User: The target is the uncharacterized Bacillus subtilis protein YjqA: MGFIDGLLGNASTLSTAAVQEELAHILLEGEKVEAAFKLVRDLIVFTDKRLILVDKQGITGKKTEFQSIPYKSISRFSVETAGRFDLDSELKIWISGAELPAVSKQFKKDESIYDIQKVLAAVCM

The starting nanobody is: QLQLVESGGGLVQAGGSMRLSCAASRNIRDYVLGWHRQAPGKQRELVAKIVETSTYYADSVKGRFTISRDNTKNTVYLQMNSLKVEDTAVYYCAAIAFSGHKRYWGQGTQVTVSS

Structure prediction before any mutation:
């Protein structure tokens, strides 16, 4: 059981084994998926080495973008919510040297954002 | 802001033990805590980190070092056993809040392991 997986217990929204198989072509030999979260059209994947964002674009989702962010390159992140009892929130992640966020994702009625921010703090240590 | 102050460093013979402490200026319950070290001529490296009950250790110290925390005393510890000359370094306490992104560092404490 990896460090991230141990932190979350069973809070991951996706099977890590299933995501491991789905991403086999882009994972390094020996790289392990430790947590995965599904948004509407996106996956947020934490491995033992990096953050992988999977963005399925287009009407049918036939075009997929993979963005890899080494944990060491993350300079800061933030989570903002829109108000009382509002589950809508926005995650932003900056990389070193960038003025604008490299990642900006909205979470609508999705409390996994709180697990995600805890994992981000952990991997940025 | 969060302030971190390390203590407990010094000179120890190889094979010996030492415990480092890091006192925080406020509650550490919702922080990731860690220890890094920097040996002469080398880059700073992660030694150990703790998030809630989950711990991680660098391979070079696994089985010899133990990170722990006492939330009632706002203190994080590094117990170092079976010390080697290559453990000689300045040891730094570090913290990152769950809600934030800023990393806080202590001033460092020197650990010197003599043969």
């Amino acid at each position: 059981m990896g460090f991230i997986d141990g932190l979350l217990g069973n809070a991951s929204t996706l099977s890590t084994a299933a995501v491991q198989e789905e991403l086999a072509h882009i994972l390094l030999e020996g790289e392990k998926v430790e947590a995965a979260f599904k948004l509407v059209r996106d996956l947020i994947v934490f491995t033992d080495k990096r953050l992988i964002l999977v963005d399925k674009q287009g009407i049918t989702g036939k075009k997929t973008e993979f963005q890899s962010i080494p944990y060491k390159s993350i300079s800061r992140f933030s989570v903002e919510t829109a108000g009382r009892f509002d589950l809508d929130s926005e995650l932003k992640i900056w990389i070193s040297g960038a003025e604008l966020p490299a990642v900006s994702k909205q979470f609508k009625k999705d409390e996994s954002i709180y697990d995600i921010q805890k994992v981000l703090a952990a991997v940025c240590m | 802001q969060l302030q971190l102050v390390e203590s407990g460093g010094g000179l120890v013979q190889a094979g010996g033990s030492m415990r480092l402490s890091c006192a925080a200026s406020r509650n550490i319950r919702d922080y990731v805590l860690g220890w890094h070290r920097q040996a002469p001529g080398k880059q700073r490296e992660l030694v150990a980190k703790i998030v809630e009950t989950s711990t991680y250790y660098a391979d070079s110290v696994k089985g010899r070092f133990t990170i722990s925390r006492d939330n009632t005393k706002n203190t994080v510890y590094l117990q170092m056993n079976s010390l080697k000359v290559e453990d000689t370094a300045v040891y730094y306490c570090a913290a990152i809040a769950f809600s934030g992104h800023k990393r806080y560092w202590g001033q460092g404490t020197q650990v010197t392991v003599s043969s």

Where do they meet?

Reply: Structures and binding changes here come from a model's assessment of each predicted interface, not from measurement. With each chain numbered sequentially, nanobody CDR2 covers target Phe3 and Leu7, while CDR1, CDR3 and framework residues surround the target's last helix and terminal Met125.

User: What about p.Gly34Val, p.Tyr56Ile, p.Ile96Asn and p.Arg103Val in the nanobody?

Reply: Gly34 grazes target Met125, Tyr56 touches Phe3, Ile96 contacts Ala121, Cys124 and Met125, and Arg103 hydrogen-bonds to Cys124's backbone. The modelled interaction gets far weaker, with no reliable placement. Crowding and lost hydrophobic contact around Met125 may both contribute.

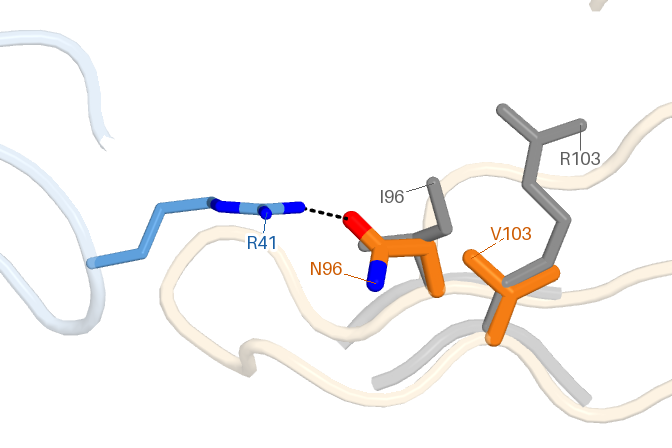
Superposed p.Ile96Asn and p.Arg103Val near target Arg41, with old side chains gray, new ones orange and target residues blue. The close-ups each come from a single predicted structure, whose polar contacts are dashed; only those that persist from model to model count as bonds in the text.

User: And p.Lys49Tyr with p.Arg103Phe?

Reply: CDR2's Lys49 touches target Phe3 and Met125 and hydrogen-bonds to Ala122's backbone, as Arg103 does to Cys124's. This variant is expected to hurt. Both rings keep contact, but those hydrogen bonds disappear, a plausible cause.

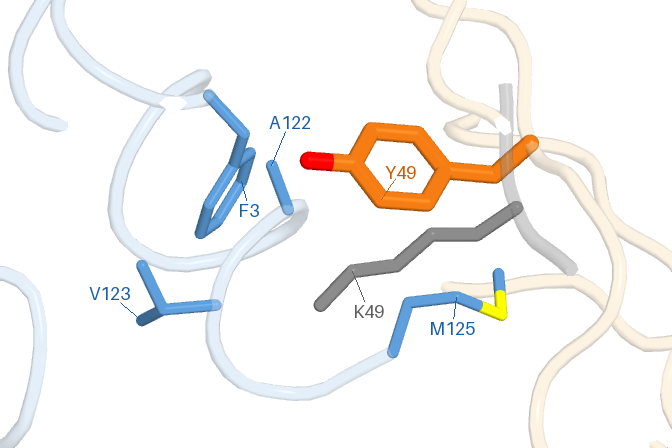
p.Lys49Tyr among target Phe3, Ala122, Val123 and Met125.

User: How do p.Ser54Ile and p.His101Gly fare?

Reply: CDR2's Ser54 touches target Phe3 and Leu7, bonding to Phe3's backbone; CDR3's His101 brushes Phe77. The pair is predicted to be tolerated, without gain. Ile54 contacts Phe3 and Gly6, perhaps offsetting the lost bond.

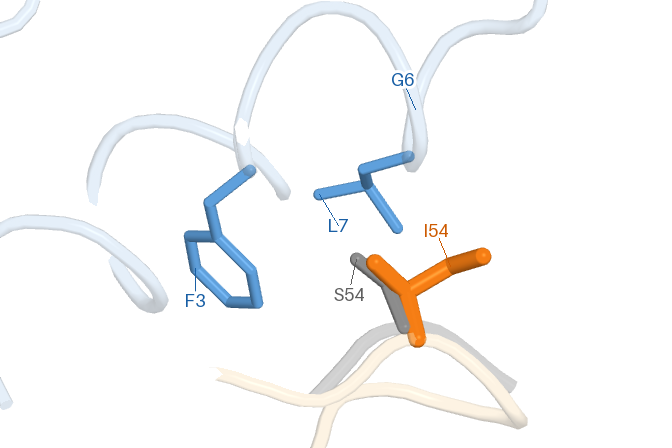
p.Ser54Ile beside target Phe3, Gly6 and Leu7.

User: What of p.Ala94Asn with p.His101Glu?

Reply: CDR3's Ala94 rests against target Met125, and His101 skims Phe77. The substitutions are predicted to be very damaging, leaving the pose uncertain. A larger, polar residue may fit poorly against methionine, though neither substitution is isolated.

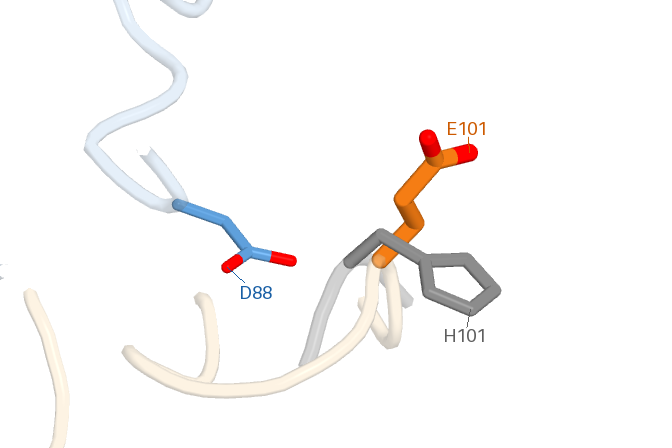
Superposed p.His101Glu near target Asp88.

User: Consider p.Gly34Glu, p.Val51Ile, p.Tyr56Val and p.Arg103Ser.

Reply: Gly34 borders target Met125, Val51 contacts Phe3, Leu7 and Ala122, Tyr56 meets Phe3, and Arg103 bonds to Cys124. The modelled interaction weakens sharply, and no dependable pose emerges. Position 34 may lack room for a side chain, but the other substitutions could matter too.

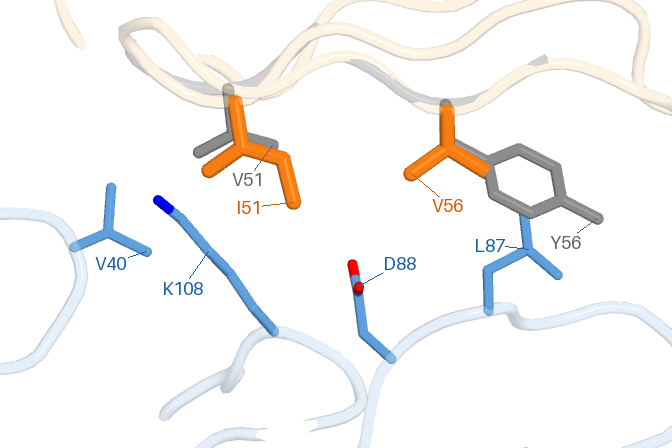
Superposed p.Val51Ile and p.Tyr56Val near target Val40, Leu87, Asp88 and Lys108.

User: And p.Glu52Met with p.Thr55Phe?

Reply: In CDR2, Glu52 touches target Leu7 and forms a salt bridge with Lys118; Thr55 hardly reaches Phe3. This is expected to hurt badly. Placement becomes unreliable, possibly because neutral methionine cannot maintain the charge pair.

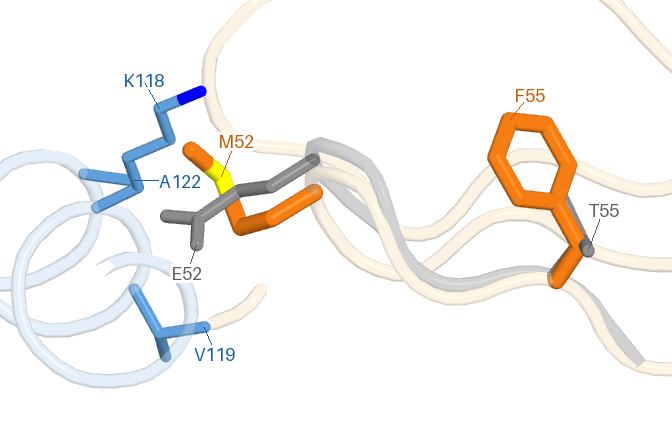
Superposed p.Glu52Met and p.Thr55Phe near target Lys118, Val119 and Ala122.

User: What if p.Thr55Phe accompanies p.Arg103Leu?

Reply: Thr55 grazes target Phe3, and Arg103 bonds to Cys124. The modelled interaction gets slightly stronger, making this the current lead. Phe55 stays peripheral, Leu103 contacts target Met125, and nanobody His101 gains a backbone-to-backbone hydrogen bond with target Phe77, which may explain the gain. Phenylalanine's acceptance here points to Glu52's replacement as the previous variant's problem.

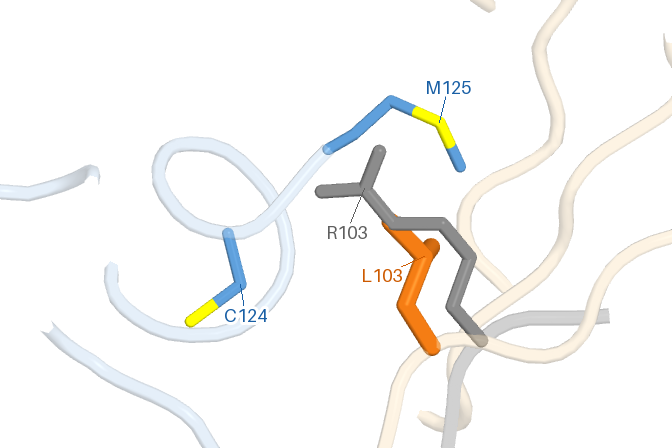
p.Arg103Leu beside target Cys124 and Met125.

User: From that lead, what do p.Val32Ala and p.Leu103Arg do?

Reply: CDR1's Val32 contacts target Ala121, Ala122 and Met125; Leu103 also touches Met125. Predicted binding is about unchanged, so the lead stays. Ala32 keeps only Ala121, while Arg103 regains the Cys124 bond, perhaps compensating.

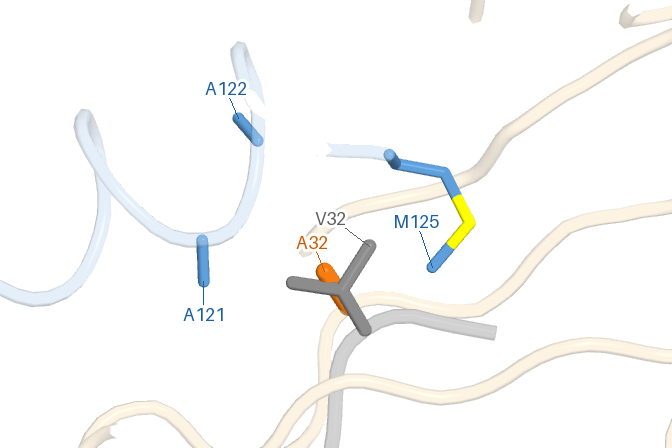
p.Val32Ala beside target Ala121, Ala122 and Met125.

User: And p.Val32Ala with p.Ser54Glu?

Reply: Val32 meets the target's last helix, and Ser54 touches Phe3. The combination is predicted to be severely damaging. With no trustworthy pose, contacts cannot explain why.

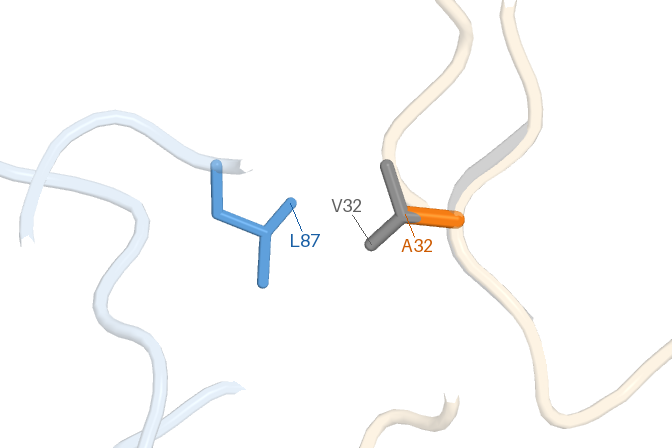
Superposed p.Val32Ala near target Leu87.

User: How about p.Val32Tyr with p.Ser54Ile?

Reply: The same helix and Phe3 contacts on the target are involved. The modelled interaction gets much weaker and its geometry uncertain. Since Ile54 is tolerated in an earlier variant, tyrosine's bulk is the likelier cause.

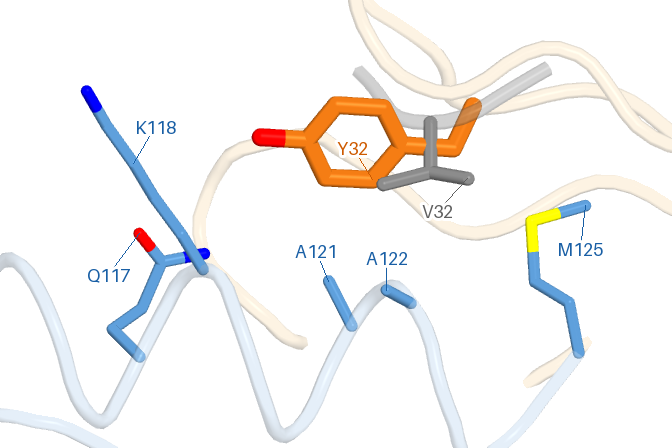
p.Val32Tyr near target Lys118, Ala121, Ala122 and Met125.

User: What happens with p.Ala95Met and p.Ser99Asp?

Reply: In CDR3, Ala95 grazes target Met125, while Ser99 skims Phe77, Ser78, Val79 and Gln117. Their replacements are expected to hurt greatly. Both new residues remain marginal contacts, but nanobody His36 loses Met125 and His101 loses its Phe77 bond, suggesting an indirect disturbance of the fit.

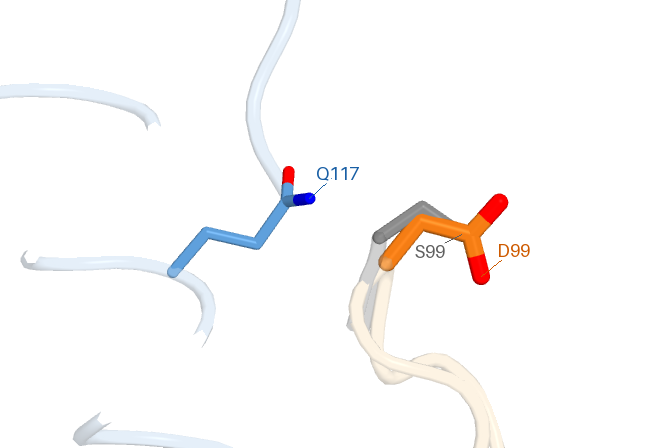
p.Ser99Asp beside target Gln117.

User: And p.Tyr56Trp with p.Leu103Arg?

Reply: Tyr56 lies against target Phe3, and Leu103 against Met125. The variant is predicted to be neutral. Trp56 keeps Phe3 and Arg103 bonds to Cys124, though nanobody His36 loses Met125. Another aromatic apparently serves at 56.

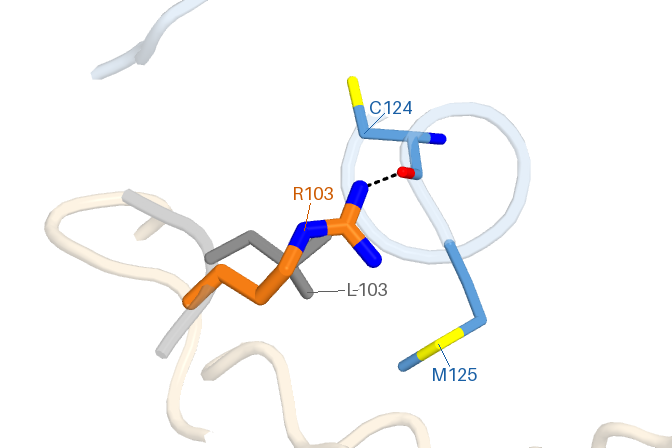
p.Leu103Arg beside target Cys124 and Met125.

User: How does p.Ala94Phe with p.Leu103Met compare?

Reply: Ala94 and Leu103 both lean on target Met125. The modelled interaction becomes far weaker, and the nanobody has no convincing placement. Both variants that enlarge position 94 fare badly, which suggests that space there is tight even for a hydrophobic side chain, although each carries a second substitution.

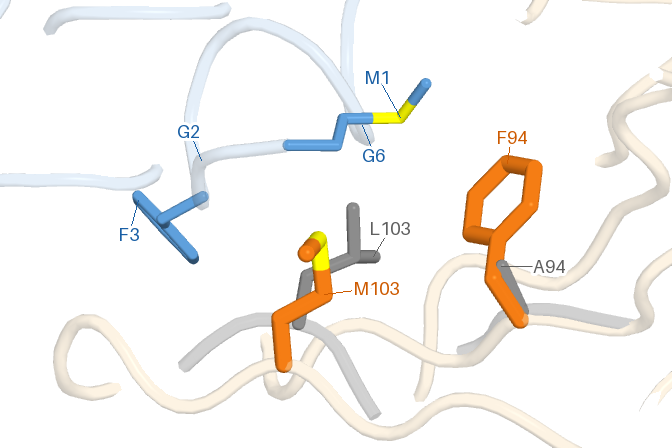
Superposed p.Leu103Met and p.Ala94Phe near target Met1, Gly2, Phe3 and Gly6.

User: Consider p.Ser54Val, p.Ala97Asp, p.His101Gly and p.Leu103Arg.

Reply: Ser54 touches target Phe3, Ala97 brushes Phe77 and Ala121, His101 bonds to Phe77, and Leu103 meets Met125. The modelled interaction gets weaker. Yet Val54 contacts Phe3 and Gly6, Gly101 keeps its bond, and Arg103 bonds to Cys124. Asp97's charge beside nonpolar target residues may be the cost.

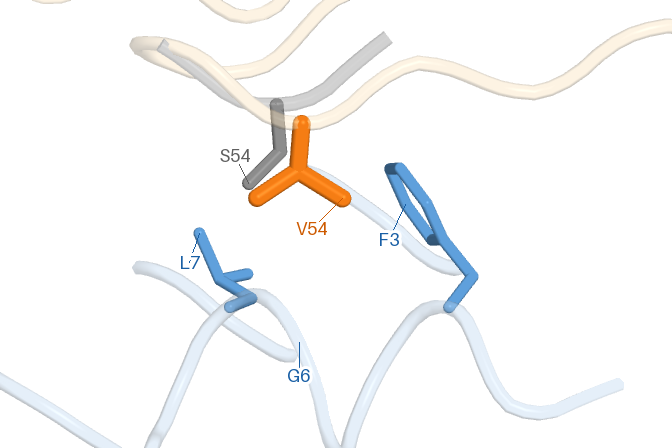
p.Ser54Val beside target Phe3, Gly6 and Leu7.

User: What about p.Lys102Glu with p.Leu103Arg?

Reply: CDR3's Lys102 just reaches target Ser75 and Arg76, and Leu103 rests on Met125. This pair is expected to hurt. Glu102 has no consistent contact with the target, and although Arg103 bonds to Cys124, nanobody His101 loses its bond to Phe77. Arginine is tolerated at 103 elsewhere, so the charge reversal is the likelier cause, perhaps by shifting the loop away from the target's strand.

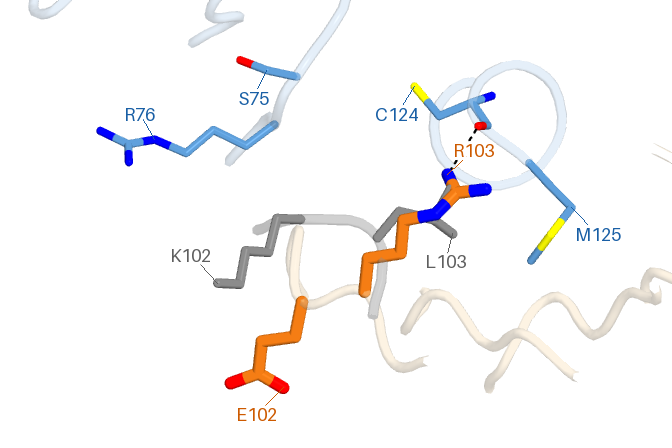
p.Leu103Arg and p.Lys102Glu near target Ser75, Arg76, Cys124 and Met125.

User: And p.Val32Trp with p.Ala95Val?

Reply: Val32 sits against target Ala121, Ala122 and Met125, and Ala95 lies at the edge of Met125. The variant is predicted to be highly damaging, with no reliable pose. Like tyrosine, tryptophan is probably too large to fit against the helix, though added bulk at 95 could contribute.

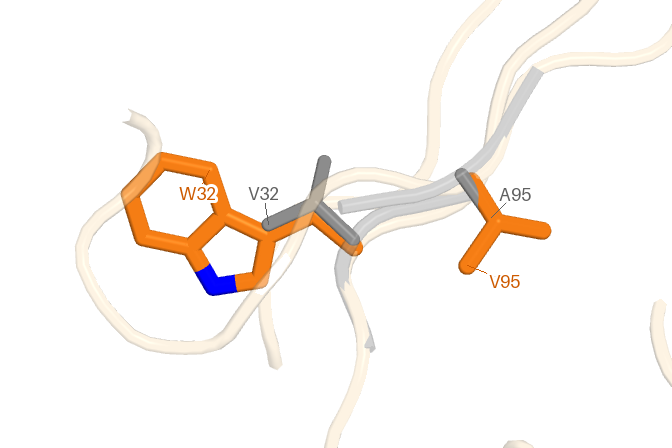
Superposed p.Val32Trp and p.Ala95Val, with no target residue close enough to be drawn.

User: What do p.Val32Ala, p.Ser54Glu, p.His101Gly and p.Leu103Arg do together?

Reply: Val32 contacts target Ala121, Ala122 and Met125, Ser54 touches Phe3, His101 bonds to Phe77, and Leu103 meets Met125. The set is predicted to be slightly advantageous and becomes the current lead. Ala32 keeps only Ala121, but Glu54 stretches across Phe3, Gly6 and Leu7. Gly101 retains the Phe77 bond, which needs no side chain, and Arg103 bonds to Cys124. Nanobody Leu46 and Ile96 also regain Met125. Broader contact may explain the gain, but the substitutions at 32 and 54 fare very badly as a pair, so their effect appears to depend on the accompanying CDR3 changes.

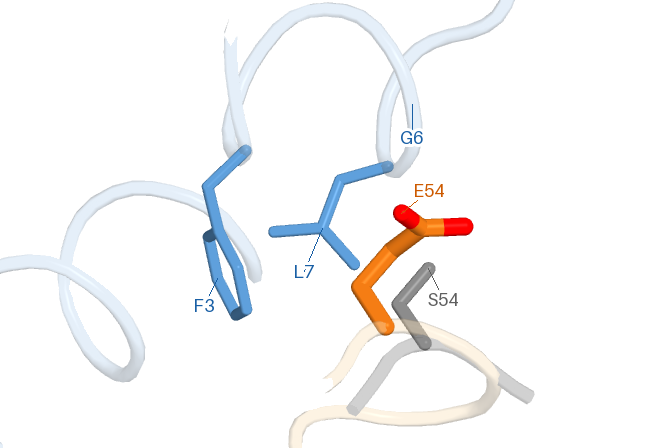
p.Ser54Glu beside target Phe3, Gly6 and Leu7.

User: From that lead, how do p.Lys49Phe and p.Glu54Leu fare?

Reply: Lys49 touches target Phe3 and Met125 and bonds to Ala122's backbone; Glu54 covers Phe3, Gly6 and Leu7. The modelled interaction weakens. Phe49 contacts the same residues as lysine but cannot donate the hydrogen bond. Leu54 touches target Phe3 and Leu8, while nanobody Val51 loses Phe3 and Leu7. Both aromatic replacements at 49 give up the Ala122 bond, which suggests that it matters, though neither appears alone.

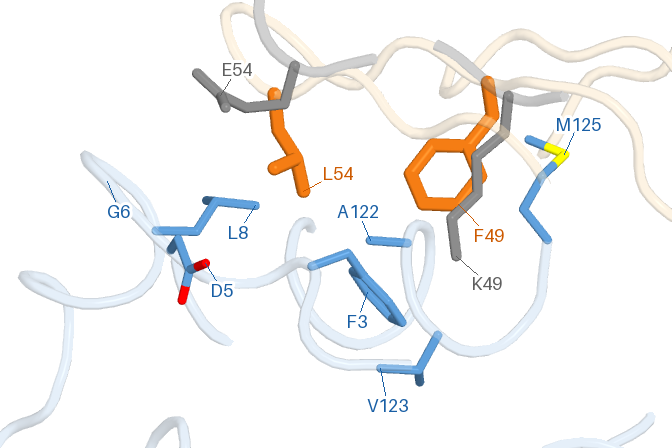
p.Lys49Phe and p.Glu54Leu among target Phe3, Gly6, Leu8, Ala122 and Met125.

User: And p.Phe55Met with p.Gly100Asn?

Reply: Phe55 grazes target Phe3, and CDR3's Gly100 makes a backbone hydrogen bond to Arg76. This variant is expected to help and becomes the current lead. Met55 stays peripheral and Asn100 keeps the Arg76 bond. Nanobody Ser99 gains a backbone hydrogen bond to target Gln117, while Glu52 loses its contact with Leu7. Replacing a flexible glycine may steady the loop, but the two substitutions' effects cannot be separated.

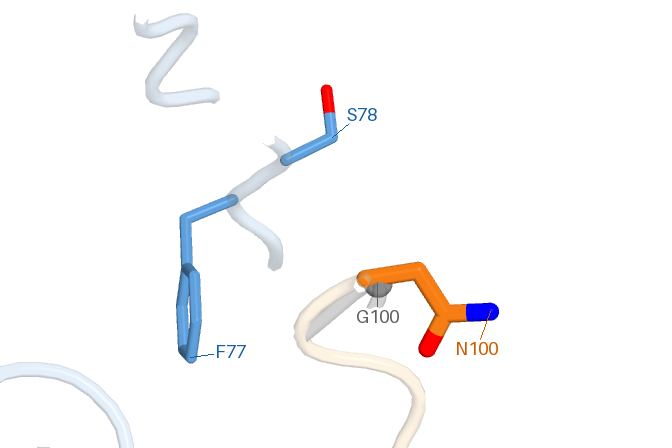
p.Gly100Asn beside target Phe77 and Ser78.

User: Which design ranks highest overall?

Reply: That variant does, with this sequence: QLQLVESGGGLVQAGGSMRLSCAASRNIRDYALGWHRQAPGKQRELVAKIVETEMYYADSVKGRFTISRDNTKNTVYLQMNSLKVEDTAVYYCAAIAFSNGKRYWGQGTQVTVSS

Relative to the start, it carries p.Val32Ala, p.Ser54Glu, p.Thr55Met, p.Gly100Asn and p.His101Gly, with arginine back at 103. Its modelled interaction is far stronger than the starting nanobody's, although confidence in the predicted interface is only moderate.

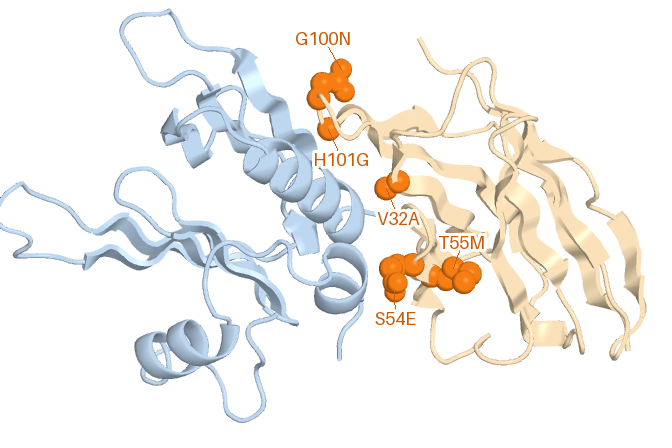
The whole final complex, with the target pale blue, the nanobody pale orange and side chains that differ from the start as orange spheres.

User: What does this target want from a binder?

Reply: The predictions favor a close, largely hydrophobic fit around the target's last helix and Met125, supplied by nanobody Leu46, Ile96 and Phe98, with small residues at 32, 34 and 94. Polar groups surround that patch: nanobody His36, Lys49 and Arg103 hydrogen-bond to the backbones of target Met125, Ala122 and Cys124, respectively, and Glu52 pairs with target Lys118. Leucine can also serve at 103 in some combinations.

At the target's Phe3 and Leu7 patch, the favored designs keep nanobody Val51 and an aromatic at 56, while position 54 accepts different side chains depending on the rest of the sequence. Nanobody residues 99 to 101 add backbone hydrogen bonds with target Gln117, Arg76 and Phe77, so loop shape probably matters most there.

The predictions argue against bulk at 32, 34, 94 or 95, aromatics at 49, removing the charge at 52, and acidic residues at 97, 99 or 102. Each of these cautions is inferred from variants with more than one substitution.